Nanobody design against a chagasin-domain protein from Rhodocyclales

This site mixes greasy side chains with charged ones on a surface built largely from β-strands. A binder has to cover the nonpolar parts while compensating any polar group it strips of water. The target is a proteinase inhibitor I42 chagasin domain-containing protein from Rhodocyclales, possibly just one domain of it. All structures and binding changes here are computed predictions, not experimental observations.

Target sequence: MAMKRWFVVLGLASLLNGCAPSLFPVEMPVTASLSDSGGTASLIPYQPLVVRLPTNPSTGYVWSYTVTGDDVLRLDTVTGEAPAPDGMVGVPGLEVWSFRAQGTGRAVLTYIYARPWEKNTLPAKIFTLTVVVSPAR

Starting nanobody, numbered sequentially rather than by an antibody scheme: QVQLVESGGGLVQAGGSLRLSCAASRSDVRLHRMGWYRQAPGKQRELVADIWSGGRTYYADSVKGRFTIARDNAKNTAYLQMNSLKPEDTAVYYCNAHDQDRGRGSLWGQGTQVTVSS

Co-folded model of the target and the binder:
Amino acid sequence: MAMKRWFVVLGLASLLNGCAPSLFPVEMPVTASLSDSGGTASLIPYQPLVVRLPTNPSTGYVWSYTVTGDDVLRLDTVTGEAPAPDGMVGVPGLEVWSFRAQGTGRAVLTYIYARPWEKNTLPAKIFTLTVVVSPAR
Amino acid sequence: QVQLVESGGGLVQAGGSLRLSCAASRSDVRLHRMGWYRQAPGKQRELVADIWSGGRTYYADSVKGRFTIARDNAKNTAYLQMNSLKPEDTAVYYCNAHDQDRGRGSLWGQGTQVTVSS
Repeated sequence: MAMKRWFVVLGLASLLNGCAPSLFPVEMPVTASLSDSGGTASLIPYQPLVVRLPTNPSTGYVWSYTVTGDDVLRLDTVTGEAPAPDGMVGVPGLEVWSFRAQGTGRAVLTYIYARPWEKNTLPAKIFTLTVVVSPAR
Repeated sequence: QVQLVESGGGLVQAGGSLRLSCAASRSDVRLHRMGWYRQAPGKQRELVADIWSGGRTYYADSVKGRFTIARDNAKNTAYLQMNSLKPEDTAVYYCNAHDQDRGRGSLWGQGTQVTVSS
């Protein structure tokens, strides 16, 4: 009794000839955390920027931000929850700030962590990020 | 320039209710967070409740189940419904909000007094 054996050789790579459609891939978010303070984020238009900041609002400290320079950022959402002593919510004490790049140019994003009613005190934390939005090459 | 105007404070007996309002002076701004803080004499200011533009809320443990925060995005107004009020709720209540587009820091109201008598 003889059994036939077939050997299937390596599949051929398909070559696309002619004009391929122009595809713009979905851009991965640029992420930043406190350790990235003083750095620079390089974006293209419509690319997300995600800023992740620790928070505990039960202490009276809140994050607030300002943007100076060109109008190149739009805040889309803020998610997450503050930690609580009886925190059964399953969300860490982390704020996730989702921005989207718009236009082109340069801006500075500044966050301060402070009790806003305490005048003439230094913020407990500062986060800064230079944001550069350039056309895709 | 956005201003916050608070209303609805006053004197109420324990077990009573009040509804605070905080209206932004402009309807064409986006506020990603609106919230209420309170400060009793001799105490630190504390976060009572906040509401985010996506509808997420936070409540301090001392007010959970008694207070409800809501917002009307068309009017750029936040509301704090305060039920089952206790003398310990006596404080100046401050509205706070954050401008979504350029984040010009915290925006504050002038404060409104809430006094709960036993």

Initially, the binder's H32 and W52 share the target's V78, while its CDR3 loop hydrogen-bonds to the target backbone around Y65, V67 and L75. Framework residues Y37, R45 and W108 cover the target's P116–W117 loop. Replacements always refer to the binder.

1. R102N with G103D, both in CDR3, makes predicted binding weaker than the start. The binder's R102 forms a salt bridge with the target's D71 and hydrogen-bonds to the backbone of its V67 and G69. Asparagine is neutral and the new aspartate could repel D71, but the mutant has no reliable pose to check this against.

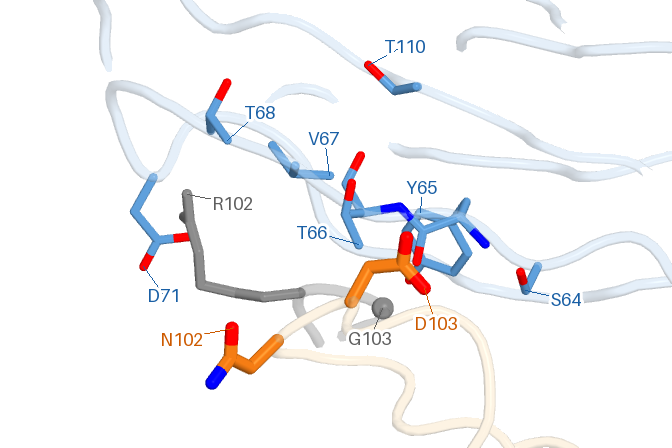
R102N and G103D laid onto the earlier pose near target Y65, V67 and D71, with old side chains gray, new ones orange and target residues blue. Each close-up shows one of several predicted models, with close polar atoms joined by dashes; the description keeps to bonds found in a majority of the models.

2. With H32Y, G54S and G105N, computed binding goes down sharply. Only H32, in CDR1, has substantial contacts beforehand, against the target's L75, V78 and W97. All three replacements add bulk, but the mutant's placement is too uncertain to identify a culprit.

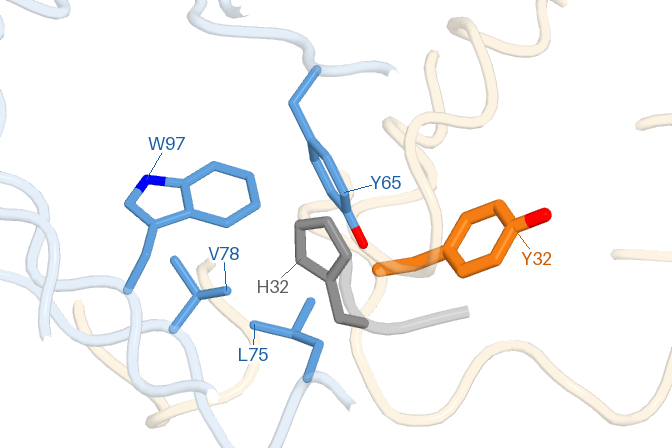
H32Y with target Y65, L75, V78 and W97.

3. The CDR3 mutant D99S, R104L, G105F underperforms the start in silico. The original residues only graze the target around Y65, and no dependable pose emerges afterward. Removing two charges and a flexible glycine might alter the loop's shape.

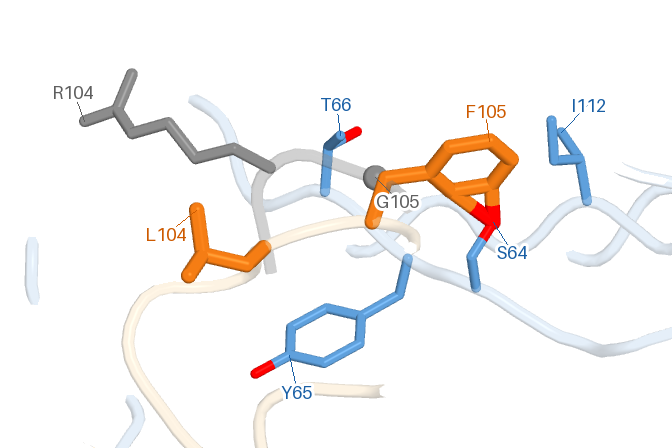
G105F and R104L near target S64, Y65, T66 and I112.

4. H32Y, W52Y and G105N together score about level with the start. In a shifted pose, CDR2's Y52 keeps the target's V78, adds T79 and hydrogen-bonds to E95. However, Y32 and N105 find no lasting partner, and the binder's Q100 loses its hydrogen bonds. Gains and losses seem to cancel, and the start remains the running best.

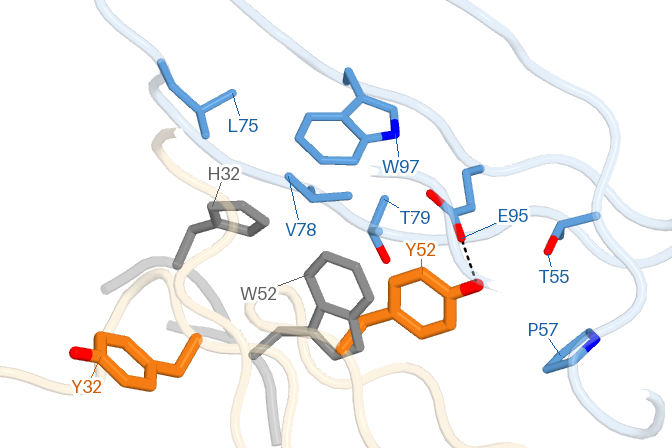
W52Y and H32Y among target L75, V78, E95 and W97.

5. Combining H32Y, W52Y and G54S gives stronger predicted binding, and this mutant becomes the running best. The pose moves, with Y32 resting on the target's V78 and W97. Y52 covers target residues V78 through G80 and hydrogen-bonds to E95, while S54 supplies a hydrogen bond to the target's T79 where glycine had no steady contact. The binder's R33 gains a salt bridge to E95 as its R102 loses the one to D71. Having S54 instead of N105 is all that separates this from mutant 4, so either choice may matter.

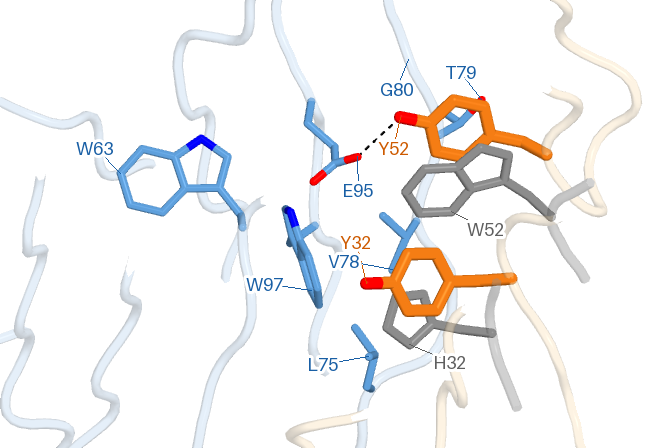
W52Y and H32Y beside target V78, T79, G80, E95 and W97.

6. Y32E plus Q100Y scores far below the running best. E32 hardly reaches the target, giving up the tyrosine's packing on V78 and W97. Y100 takes over that patch but loses the glutamine's hydrogen bonds to the target's L75 and D76 backbone. A carboxylate is probably a poor neighbor for this greasy surface, though either replacement could be responsible.

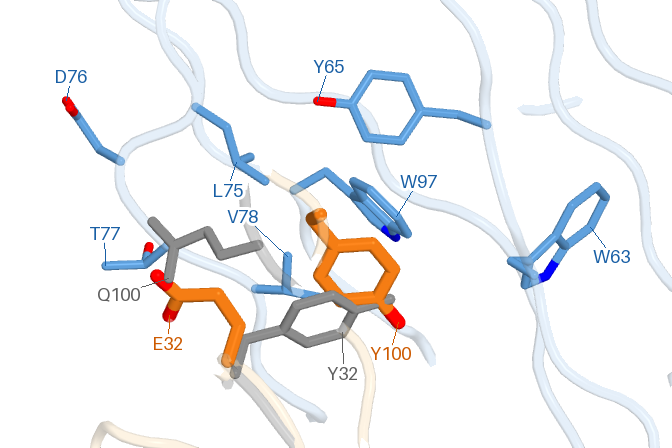
Q100Y and Y32E around target Y65, L75, V78 and W97.

7. Computed binding goes down with R56G and H98E. Glycine gives up the arginine's packing on the target's G80 and A82, and glutamate only brushes the target's V62, where histidine sat. The binder's S54 also loses its hydrogen bond to T79. Thinner coverage is a plausible cause.

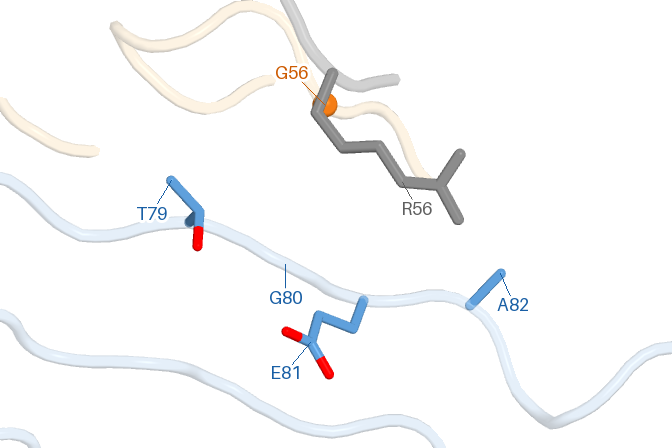
R56G next to target T79, G80, E81 and A82.

8. Y52R with S106W leaves predicted binding much weaker, without a trustworthy pose. Arginine could in principle pair with the target's E95, but it lacks the ring that lay across V78 through G80. Tryptophan may also be too large where S106 met the target's P116.

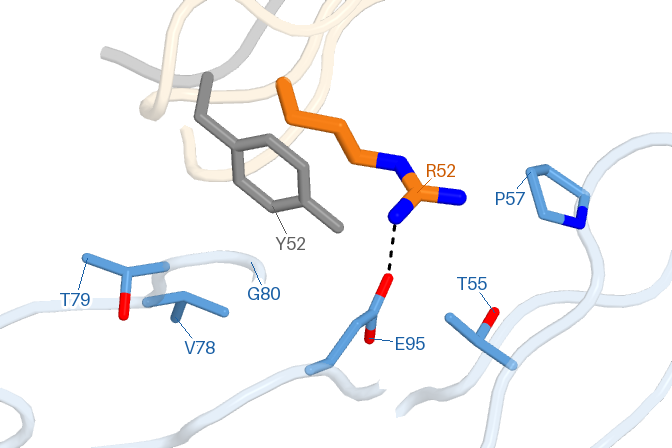
Y52R near target V78, T79, G80 and E95.

9. The Y32F, S54H mutant underperforms badly in silico. F32 retains the contacts with the target's V78 and W97, while H54 leans on the target's T79 without the serine's hydrogen bond. In CDR3, Q100 and R104 lose hydrogen bonds to the target backbone. The retained ring contacts make position 54 the more obvious suspect, but the missing tyrosine hydroxyl could matter too.

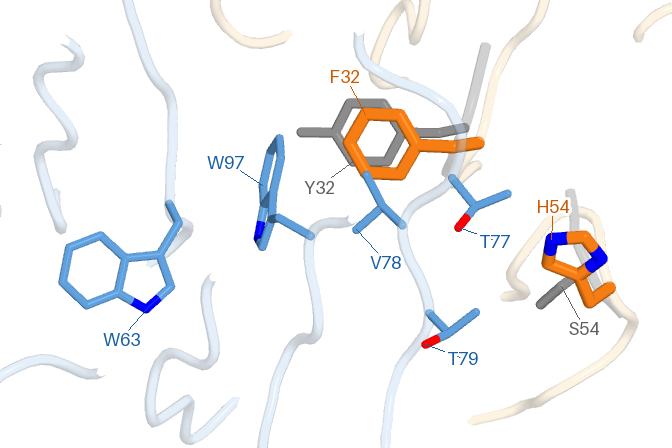
Y32F and S54H with target V78, T79 and W97.

10. For R33Q and Y52W, computed binding goes down steeply. Both original residues engage the target's E95, through a salt bridge and a hydrogen bond respectively. Disturbing both at once may be costly, although the mutant cannot be placed well enough to tell.

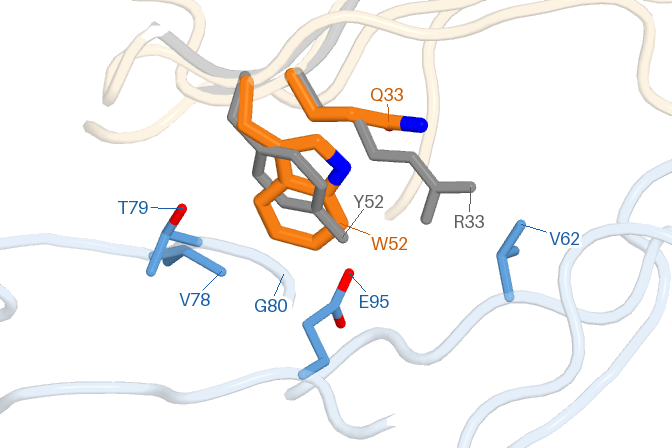
Y52W and R33Q laid onto the earlier pose near target V62, V78 and E95.

11. Y58R paired with Q100N scores below the running best. R58 touches the target's P57 just as tyrosine did. The shorter N100 contacts the target's Y65 and L75 but drops the hydrogen bonds to its L75 and D76 backbone. The pose also shifts, breaking the backbone hydrogen bond from the binder's G103 to Y65, so a poorer CDR3 fit may contribute.

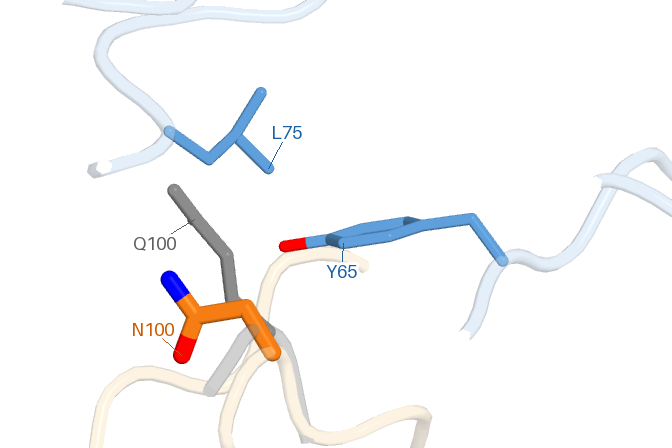
Q100N by target Y65 and L75, with the old binder laid onto the new pose.

12. Predicted binding is weaker with R56Y, H98T and R104Y. Y56 stays on the target's G80 and hydrogen-bonds to its A82 backbone. T98 loses the target's V62, however, and Y104 gives up the arginine's contacts with its Y65 and T66. The salt bridge from the binder's R33 to E95 goes too, and the losses apparently outweigh the gains.

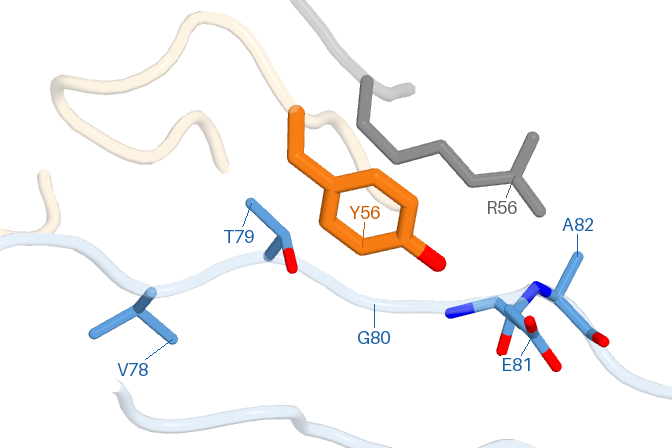
R56Y alongside target T79, G80, E81 and A82.

13. Y52F and S106V send computed binding far down, and no convincing pose results. Phenylalanine lacks the hydroxyl that reached the target's E95, while valine puts a branched side chain beside its P116. As in mutant 8, positions 52 and 106 change together, so their effects cannot be separated.

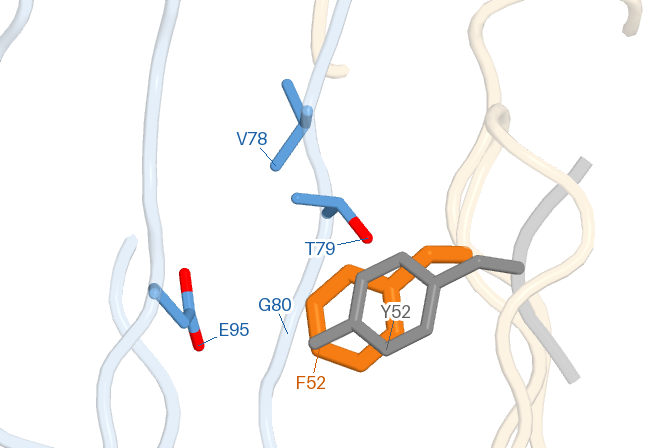
Y52F facing target V78, T79, G80 and E95.

14. Q100D with G105N outperforms mutant 5 in silico and becomes the running best. D100 still touches the target's L75 but lacks the glutamine's hydrogen bonds, and N105, like the glycine before it, has no persistent contact. The binder resettles, moving Y32 from the target's V78 onto Y65 and L75 and breaking the R33 salt bridge to E95. The replaced residues' own contacts do not explain the gain.

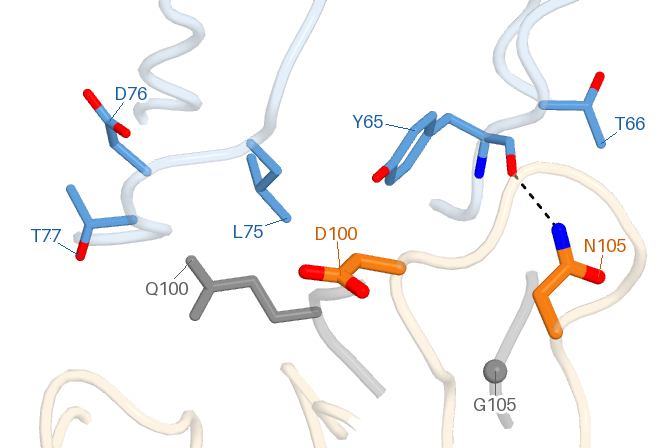
Q100D and G105N near target Y65, T66, L75 and D76.

15. R56Y together with D100Q scores below this new running best. Position 56 moves from the target's T79 to its G80, E81 and A82, and position 100 from its L75 to V78 and W97. In this altered pose the binder's R33 recovers its salt bridge, but Y32 leaves the target's Y65 and L75, which may be the greater loss.

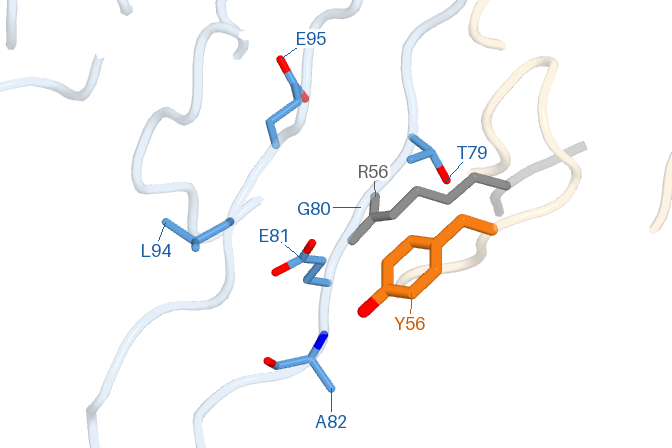
R56Y with target T79, G80, E81 and A82.

16. With D100Q and S106G, predicted binding is stronger, making this the running best. Q100 now lies on the target's Y65 rather than L75 and pairs backbone to backbone with V67, which the binder's R102 releases. G106 makes no regular contact, and serine had only skimmed the target's P116. Meanwhile, Y32 gains a hydrogen bond to the target's Y65 backbone, and Y52 reaches its W97. D100Q also appears in mutant 15, so context matters: glycine may let CDR3 settle differently.

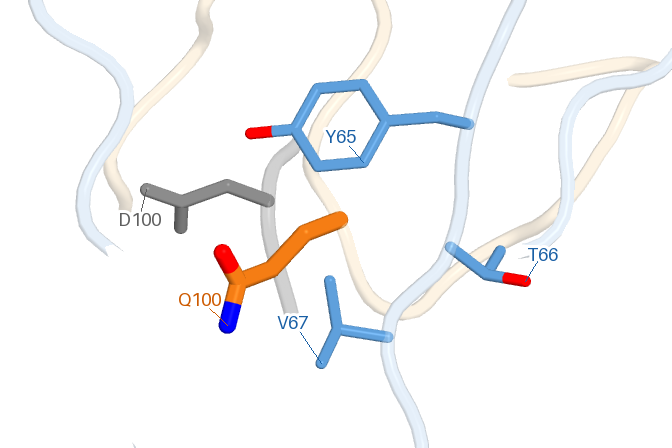
D100Q by target Y65, T66 and V67, with the old binder laid onto the new pose.

17. R33Q, Y58L and Q100T make predicted binding far weaker. The original residues rest on the target's V62, P57 and Y65, respectively. Smaller side chains could loosen all three contacts, but the pose is too uncertain to say.

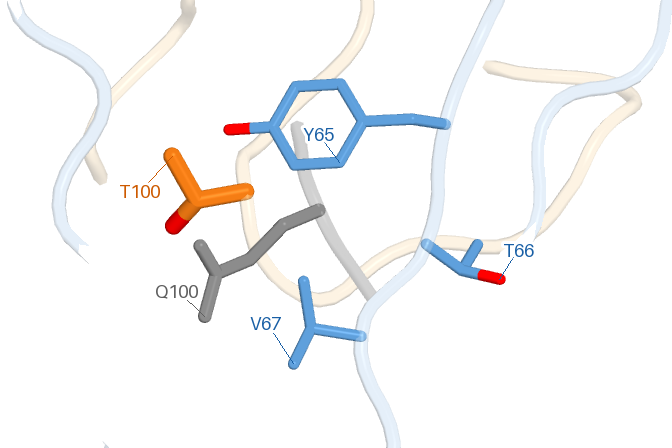
Q100T laid onto the earlier pose beside target Y65, T66 and V67.

The overall best is mutant 16, which scores far above the start and has a confidently predicted interface. It carries H32Y, W52Y, G54S, G105N and S106G, with position 100 back to glutamine.

Final sequence: QVQLVESGGGLVQAGGSLRLSCAASRSDVRLYRMGWYRQAPGKQRELVADIYSSGRTYYADSVKGRFTIARDNAKNTAYLQMNSLKPEDTAVYYCNAHDQDRGRNGLWGQGTQVTVSS

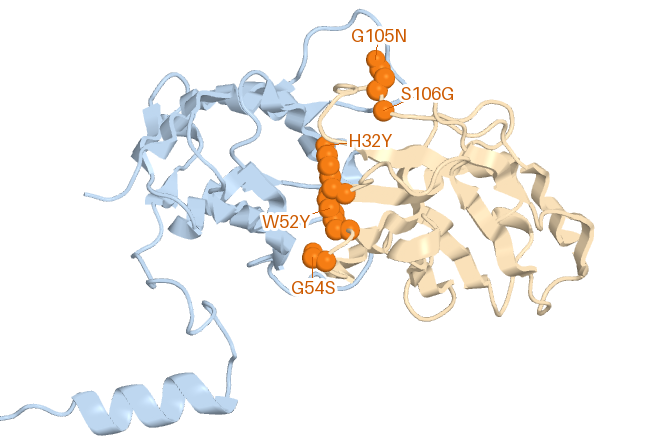
The final complex, with the target pale blue, the binder pale orange and side chains that differ from the start as orange spheres.

So what does this target want? The predictions favor aromatic cover of its Y65, L75, V78 and W97, supplied by tyrosines at binder positions 32 and 52, plus a small polar serine at 54 that hydrogen-bonds to the V78 backbone. These work as a set, since Y32, S54 and N105 fare poorly alongside W52 in mutant 2. The binder's R56 ends up making the salt bridge to the target's E95, while R33 and Y58 cover the target's V62 and P57.

In CDR3, the predictions favor H98 against the target's S64 and P116, Q100 along its Y65–V67 strand, and glycine at 106. Polar R104 and N105 hydrogen-bond to the target's T121 and its P116 and E118 backbone, respectively. Framework Y37, R45 and W108 hold the target's P116–W117 loop at both start and finish.

The predictions argue against acidic residues at binder positions 32 and 98, giving up either tyrosine at 32 or 52, losing arginine at 33 or 56, and adding bulk at 54 or 106. Each warning comes from combined replacements, so none is established for a single position.